The target is bL9, a protein of the large ribosomal subunit, here from Gammaproteobacteria. Its sequence is: MKVVLVTKIKNLGEIGDIVDVKSGFARNFLLPYHKALPATEDYIKSFEEKKEEYLKKAKDELSLAEANALKLEKISISIKANAQESGSLFGSVGNLDILEALHAEGAEFVTKSSIILPDGPIKEVGEFAVNVELHPEIVKSINVEVLPA

The site combines aromatic and charged side chains from the first part of the chain with loops and strands from the second. A 93-residue minibinder meets it with its second and third helices, and starts out as: NERLEFFEKARRFIDEFEKKVKGSDDEDFRVLRLKVAKMRNLMREYKEELERAEDGGEDSEELEELFREFKQKYYEFEFMAHAYLDDEEEEEQ

Predicted complex (target, then binder):
């Protein structure tokens, strides 16, 4: 199935590229999530009329993500949690806890879904690296310190 | 039901990928492992939200959004993982 890309997709192509893909990939991902259009005459004409808009949107999204990444570089968060003397938490520190701490530090551009806990919820006191996905091409690591309450 | 079957299919493919790339320092596999971590985070969030929604509450807007996001991440991952692991499938699709 041939499609015209309306966004860059790593290992597939750039905005405006016409690529041949498996029909399942187009129907399950590219078309429903607005990553491509069918490569028919009418859709190609529609794409060409909006090409500058697609390019500007992609540039603006990347630029915003780069600016937000710079803001995250200066942020290190501390979360107090109930812990045993061993350092094990009675509960855990999850995406919502990290989100709230980041928002308290002025990182309101972060969403719960952009936070990636590489090993799942944090279950002990210590220092942990957590990832924040700001853009498909921009993932930043932040330091999270979990302290006994 | 259908969401459970989708999660089970996804989990099997993710497990297969992780076995094939275990111990590799390749930067491309590092990116894919981050995507795996994201999908595992979403599955966990879905389970937690389902428990909060008082049994059988798969109608909630939050659950629907989590599942839609998971499907999006999974199909993207499947495509990218296939591209890096195609050496085993060079004779056919």
């Amino acid at each position: 199935m041939k499609v015209v890309l309306v966004t860059k997709i790593k290992n597939l192509g750039e905005i405006g590229d016409i690529v041949d893909v498996k029909s399942g990939f187009a129907r399950n991902f590219l078309l429903p999530y607005h990553k491509a259009l069918p490569a028919t005459e009418d859709y190609i004409k529609s794409f060409e009329e909006k090409k500058e808009e697609y390019l500007k949107k992609a540039k603006d999204e990347l630029s915003l993500a780069e600016a937000n990444a710079l803001k995250l570089e200066k942020i290190s968060i501390s979360i107090k949690a109930n812990a045993q003397e061993s350092g094990s938490l009675f509960g855990s520190v999850g995406n919502l806890d990290i989100l709230e701490a980041l928002h308290a530090e002025g990182a309101e551009f972060v969403t719960k879904s952009s936070i990636i806990l590489p090993d799942g919820p944090i279950k002990e006191v210590g220092e942990f690296a957590v990832n924040v996905e700001l853009h498909p091409e921009i993932v930043k690591s932040i330091n999270v310190e979990v302290l006994p309450a | 039901n259908e969401r459970l079957e989708f999660f089970e299919k996804a989990r099997r493919f993710i497990d297969e990928f992780e076995k094939k790339v275990k111990g590799s320092d390749d930067e491309d596999f590092r990116v894919l492992r981050l995507k795996v971590a994201k999908m595992r985070n979403l599955m966990r969030e879905y389970k937690e939200e389902l428990e909060r929604a008082e049994d059988g509450g798969e109608d909630s807007e939050e659950l629907e959004e989590l599942f839609r996001e998971f499907k999006q991440k999974y199909y993207e991952f499947e495509f990218m993982a296939h591209a890096y692991l195609d050496d085993e499938e060079e004779e056919e699709q």

Every structure and outcome here is a computational prediction, with no experiment behind it. Each variant is built on the best design so far, called the reference, and compared with it. Replacements are always in the binder.

Q: On helix 3, F79 rests against target N11, L12 and F25, and E69 grazes target S113. Q93, at the binder's tail, has no lasting contact. With E69K/F79Y/Q93W, is binding tightened or loosened?

A: Greatly loosened, by the look of the prediction. The binder no longer has a reliable placement, so there are no new contacts to read. Tyrosine's hydroxyl may sit poorly beside L12 and F25, but any of the three replacements could be responsible.

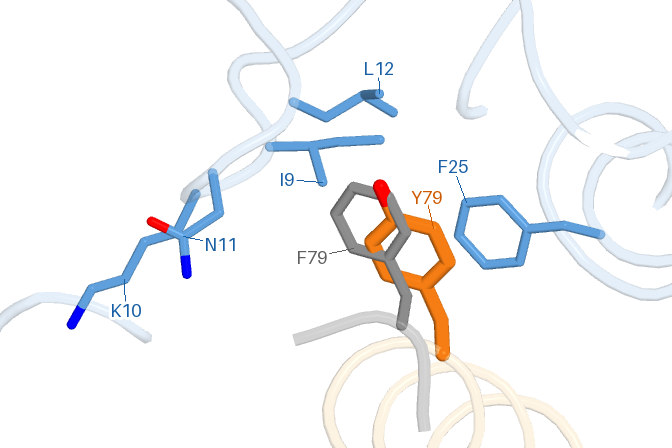
F79Y beside target I9, K10, N11, L12 and F25, with the old side chain in gray, the new one in orange and target residues in blue. Here and below, any dashes link polar atoms that lie close in one sampled model; the text goes by what most predictions agree on, which may be fewer bonds.

Q: Also on helix 3, Q72 lies against target F29 and Y33, with a backbone hydrogen bond to Y33, and K73 forms a salt bridge with target E133. K9, on helix 1, makes no regular contact. Any binding benefit from K9G/Q72E/K73H?

A: Yes, a predicted benefit, and this variant becomes the reference. E72 keeps the glutamine's contacts and adds a salt bridge to target K35. H73 hardly reaches E133, which now pairs with binder K38. Binder E69 gains a hydrogen bond to target S113, while binder D28 loses its salt bridge to target K10. Adding a complementary charge at 72 without changing the shape is a plausible explanation, though it isn't tested alone.

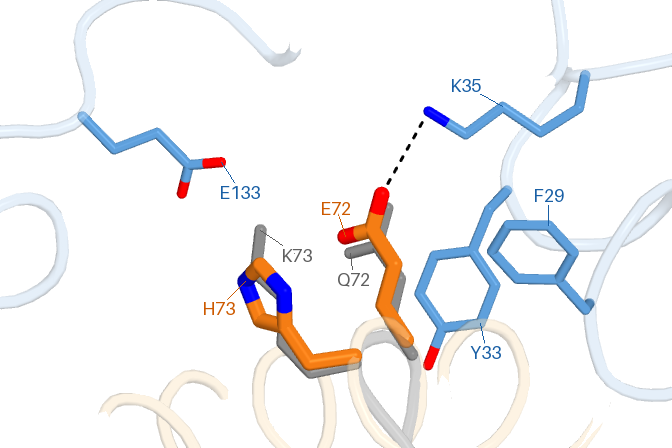
Q72E and K73H with target F29, Y33, K35 and E133.

Q: E61 sits on helix 3, out of regular contact with the target. Is E61P a good idea or a bad idea for binding?

A: Neither, really. Predicted binding holds steady and the reference stays. P61 is just as uninvolved, although the salt bridge from binder D28 to target K10 reappears. Proline often disrupts helices, and may be tolerated here because it falls near the start of one.

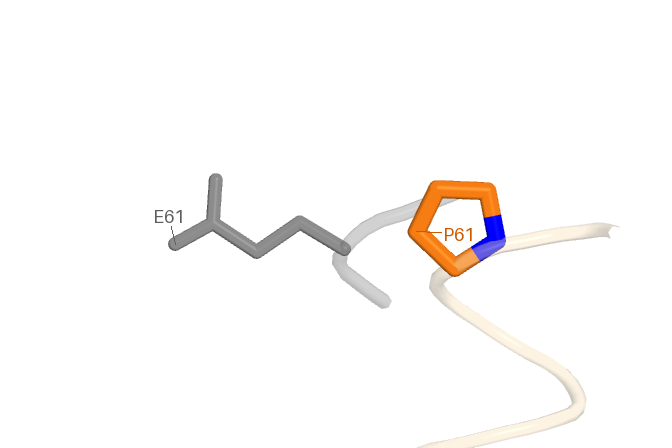
E61P, with no target residue near enough to be drawn.

Q: R68, on helix 3, leans on target Y33 and makes a backbone hydrogen bond to it. Does R68W do anything to binding at all?

A: Not really. It is predicted to be neutral, and R68 stays. Tryptophan preserves both interactions and also reaches target P32. Its broad face can probably stand in for arginine against the tyrosine ring, but the extra contact brings no evident gain.

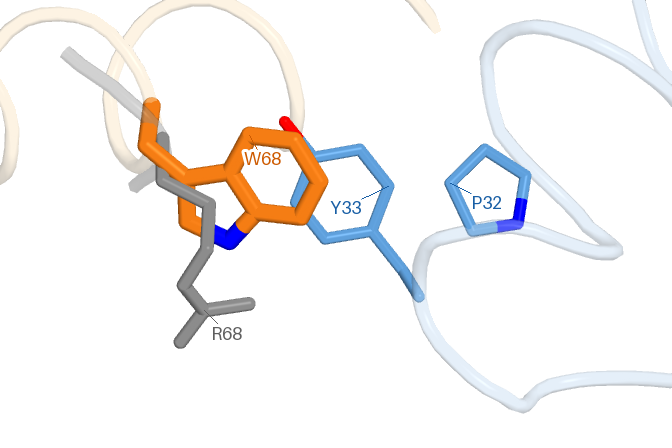
R68W next to target P32 and Y33.

Q: Back to F79, whose ring meets target N11, L12 and F25. With F79L alone, is binding tightened or loosened?

A: Sharply loosened, going by the model, so F79 is kept. Leucine still touches L12 and F25 but loses N11. Further along the helix, binder E72 loses its contact with target F29 and its backbone hydrogen bond to Y33. Being hydrophobic is apparently not enough here: the larger, flat ring may seat the whole helix.

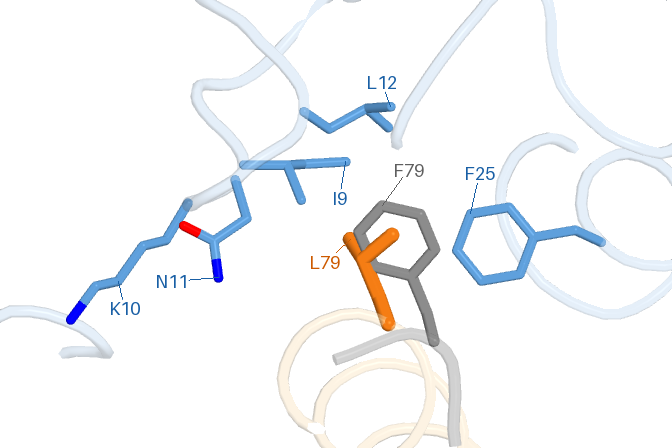
F79L with target I9, K10, N11, L12 and F25.

Q: Next door, M80 only brushes target K10 and N11. Any binding benefit from M80N?

A: Yes, the model favors it, and N80 joins the reference. The asparagine hydrogen bonds to N11, and a short polar side chain probably suits this polar loop better than a loosely placed methionine. Binder A83 also settles against N11, and two salt bridges form: binder D28 to target K10, and binder K35 to target E133.

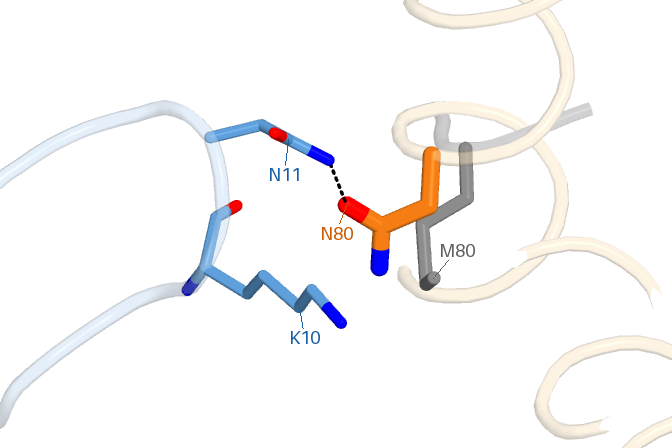
M80N beside target K10 and N11.

Q: A83, late in helix 3, now touches target N11. A83I: good idea or bad idea?

A: Neither, as computed binding is about the same, and the alanine stays. Isoleucine also touches N11, while binder Y84 loses its contact with that residue. The added bulk may simply trade one contact for another.

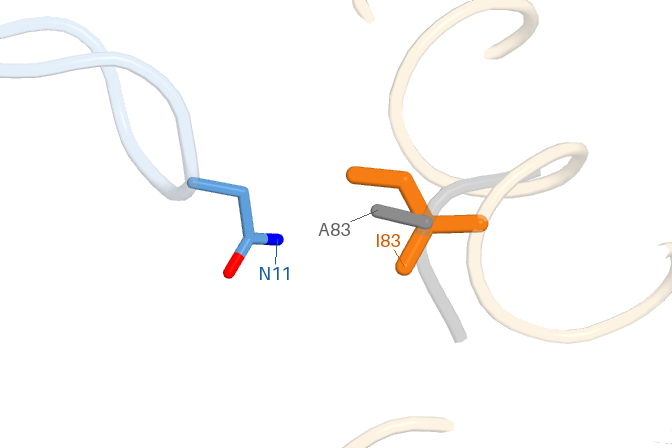
A83I next to target N11.

Q: On helix 2, L34 lies against target N131 and V139, and R44 against target P121. E72 contacts target F29, Y33 and K35. Does L34K/R44M/E72Q do anything to binding?

A: Yes, it is predicted to weaken it severely, and the variant is dropped. The model finds no dependable arrangement for the complex. Putting a charge beside V139 and removing the charge that pairs with target K35 could both hurt, but their effects can't be separated.

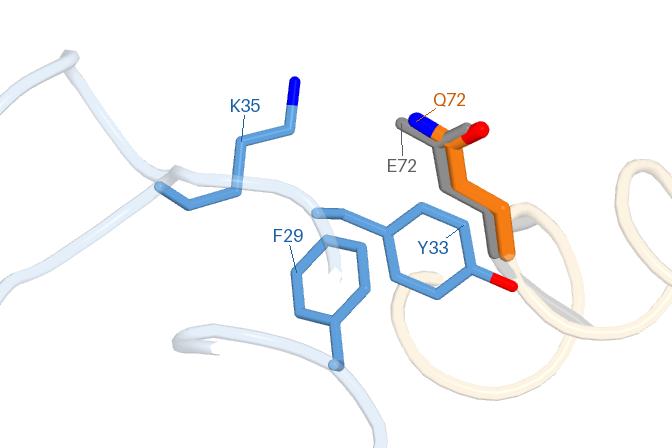
E72Q with target F29, Y33 and K35.

Q: On helix 2, D28 pairs with target K10, and N41 nestles against target L117 and hydrogen bonds to its backbone. E72 still holds target F29, Y33 and K35. With D28E/N41Q/E72A, is binding tightened or loosened?

A: Loosened, the prediction suggests, and the reference stands. E28 finds no lasting partner, and the longer Q41 bonds instead to target N95 and the I115 backbone. A72 retains only its packing against Y33. Binder R68 loses Y33 and binder K38 loses E133, while binder K71 picks up target N28 and binder Y75 picks up target G24 and F25. The binder seems to have shifted, with the new contacts failing to make up for the old.

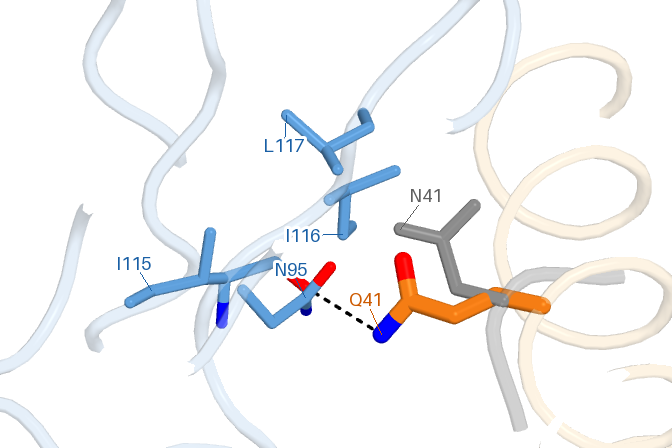
N41Q among target N95, I115, I116 and L117.

Q: R68 has its side chain against target Y33, along with that backbone hydrogen bond. Any binding benefit from R68E?

A: None. It's a predicted liability, so R68 remains. Glutamate makes a hydrogen bond to Y33 but no longer lies against it, and binder E72 loses its own backbone bond to Y33. Since tryptophan is tolerated, a positive charge seems less important here than a side chain big enough to cover the ring.

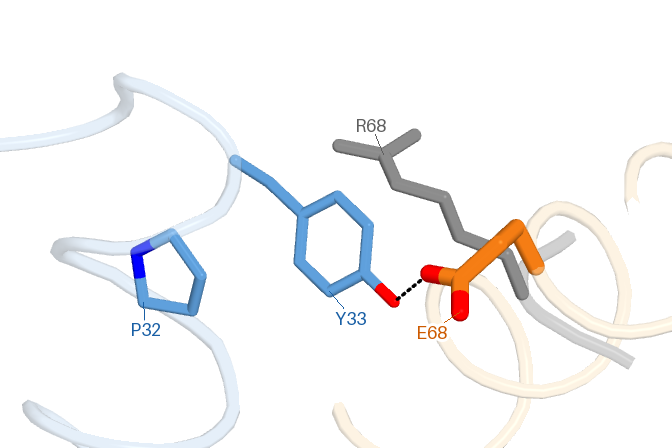
R68E beside target P32 and Y33.

Q: Along helix 2, D28 forms a salt bridge with target K10, V31 has no regular contact, and R44 touches target P121. Is D28E/V31K/R44H a good idea or a bad idea?

A: A good idea: predicted affinity rises, and all three replacements enter the reference. This time E28 keeps the salt bridge, and H44 stays against P121. Yet K31 puts a positive charge near target K10, binder K38 loses E133, and binder Y84 loses N11. The contacts don't explain the gain.

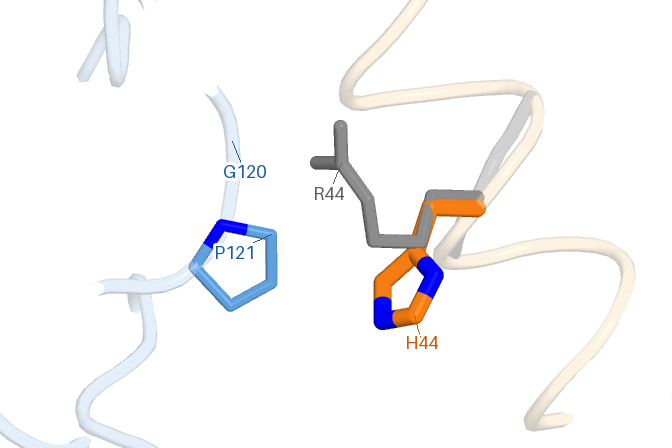
R44H with target G120 and P121.

Q: E54 lies in a binder loop and has no consistent contact with the target. Does E54G do anything to binding?

A: Not in the prediction, and E54 stays. Glycine makes no contact either, and a loop outside the interface can presumably absorb the added flexibility.

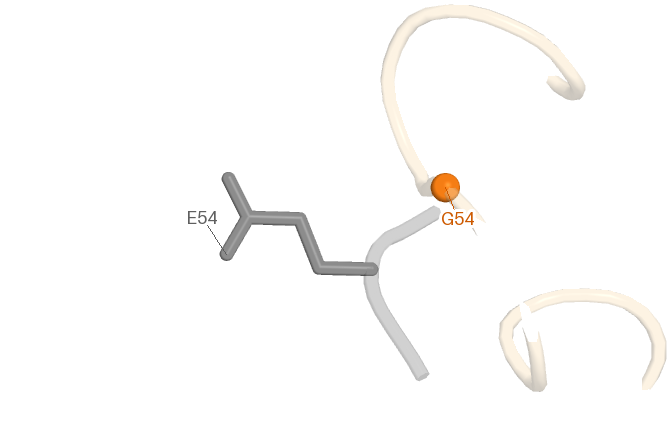
E54G, with no target residue within drawing range.

Q: In the current reference, L34 rests on target N131, part of a strand. With L34F, is binding tightened or loosened?

A: Loosened, by the look of the model, so the leucine is kept. Phenylalanine reaches target I116, E133 and V139 as well as N131, but binder E45 loses its salt bridge to target K112. The bigger ring may nudge helix 2 out of its best position. Touching more residues need not mean fitting better.

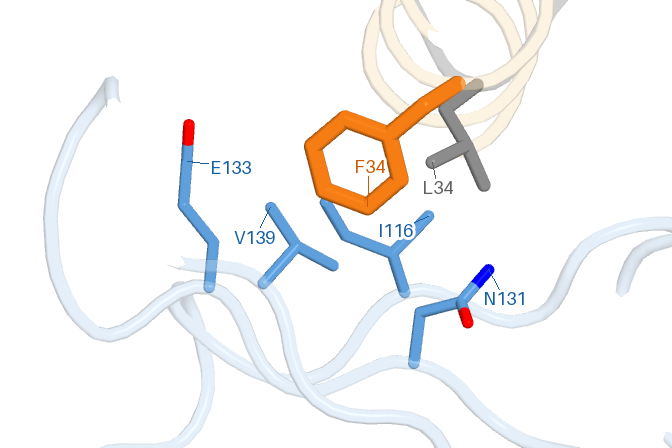
L34F among target I116, N131, E133 and V139.

Q: E28 pairs with target K10, A37 touches target P118, and N41 sits against target L117, bonded to its backbone. Any binding benefit from E28W/A37E/N41S?

A: None. The computed loss is large, and the reference is unchanged. W28 lies against K10 without a salt bridge, and E37 still meets P118. S41 keeps both L117 interactions and adds target I116. Binder H44 moves from P121 to target P118 and D119, binder R40 reaches P118, and binder K35 loses E133. The lost charge pairs, or an acid pressed against a proline, could outweigh the additions, but no one replacement can be blamed.

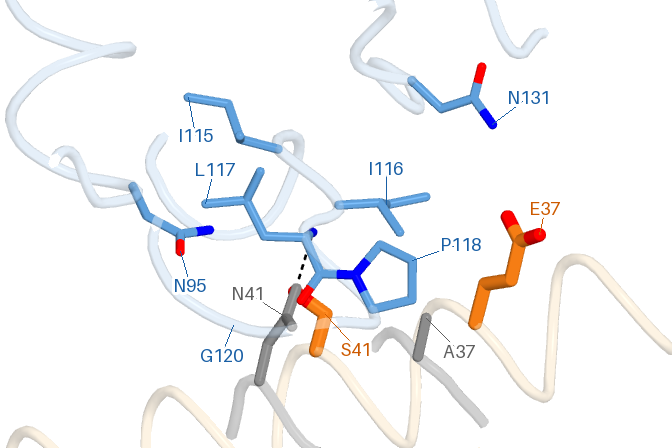
N41S and A37E with target N95, I115, I116, L117, P118, G120 and N131.

Q: H44, on helix 2, leans against target P121. H44M: good idea or bad idea?

A: Neither. Modelled binding barely changes, and H44 stays. Methionine covers the same proline, and binder Y84 regains its contact and hydrogen bond with target N11. The position seems to accept quite different side chains, which also suggests that methionine here was not the main trouble in L34K/R44M/E72Q.

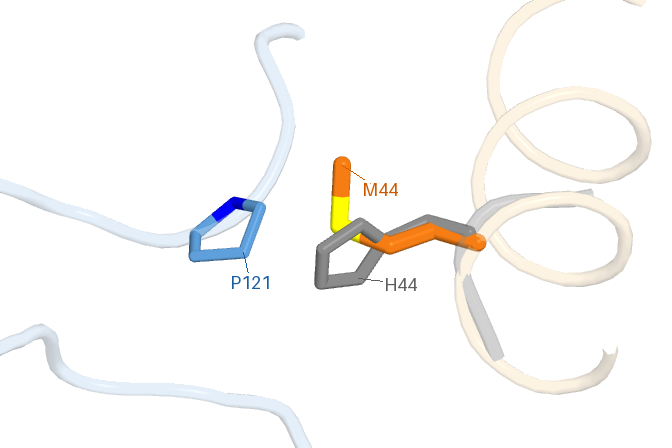
H44M next to target P121.

Q: N41 holds target L117, K71 on helix 3 just skims target Y33, and F79 sits against target N11, L12 and F25. Does N41L/K71W/F79K do anything to binding?

A: Yes, predicted binding is far weaker, with no trustworthy placement for the binder, and the variant is discarded. Leucine's side chain cannot hydrogen bond to the L117 backbone, and lysine brings a charge to a largely nonpolar patch near target K10. Losing F79 is a likely contributor, given F79L, though it isn't isolated here.

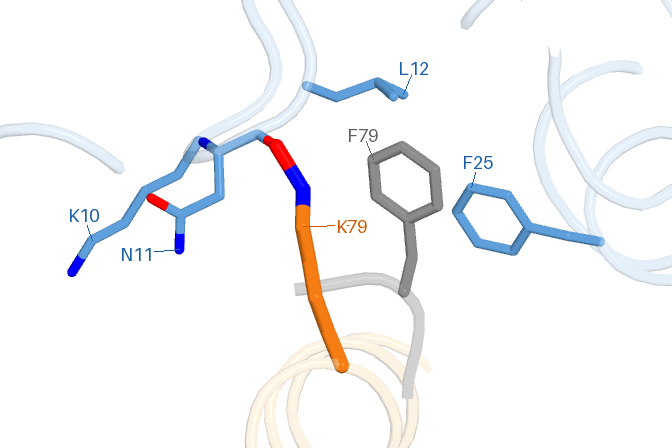
F79K with target K10, N11, L12 and F25.

The best design carries K9G/D28E/V31K/R44H/Q72E/K73H/M80N. It has a confidently modelled interface and is predicted to bind far better than the starting design.

Its sequence is: NERLEFFEGARRFIDEFEKKVKGSDDEEFRKLRLKVAKMRNLMHEYKEELERAEDGGEDSEELEELFREFKEHYYEFEFNAHAYLDDEEEEEQ

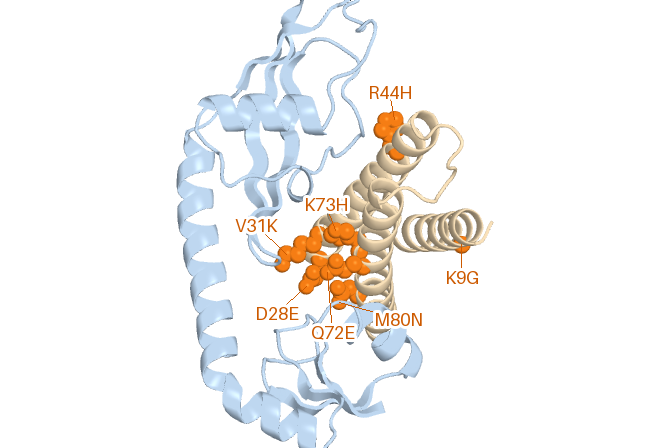
The final complex, with the target in pale blue, the binder in pale orange and side chains that differ from the start as orange spheres.

So what does this target want? On binder helix 3, the predictions favor phenylalanine at 79 against target N11, L12 and F25. Every variant that replaces it fares far worse, including leucine on its own. They also favor asparagine at 80, hydrogen bonded to N11. Around target F29 and Y33, the favored design has Y75, E76, a large side chain at 68 (arginine or tryptophan) and glutamate at 72 paired with target K35, although the evidence for 72 comes only from combined replacements.

On helix 2, the predictions favor leucine over phenylalanine at 34, beside target N131. The best design also keeps a small A37 against target P118, with binder K38 and N41 hydrogen bonded to the backbone of the target's S113 to L117 stretch. Binder E28, K35 and E45 pair with target K10, E133 and K112, respectively. Position 44 accepts histidine or methionine against P121.

The predictions argue against giving up the phenylalanine at 79, putting glutamate at 68 or enlarging 34 to an aromatic ring. They show no reward for extra bulk at 68 or 83, or for the replacements tried outside the interface at 54 and 61.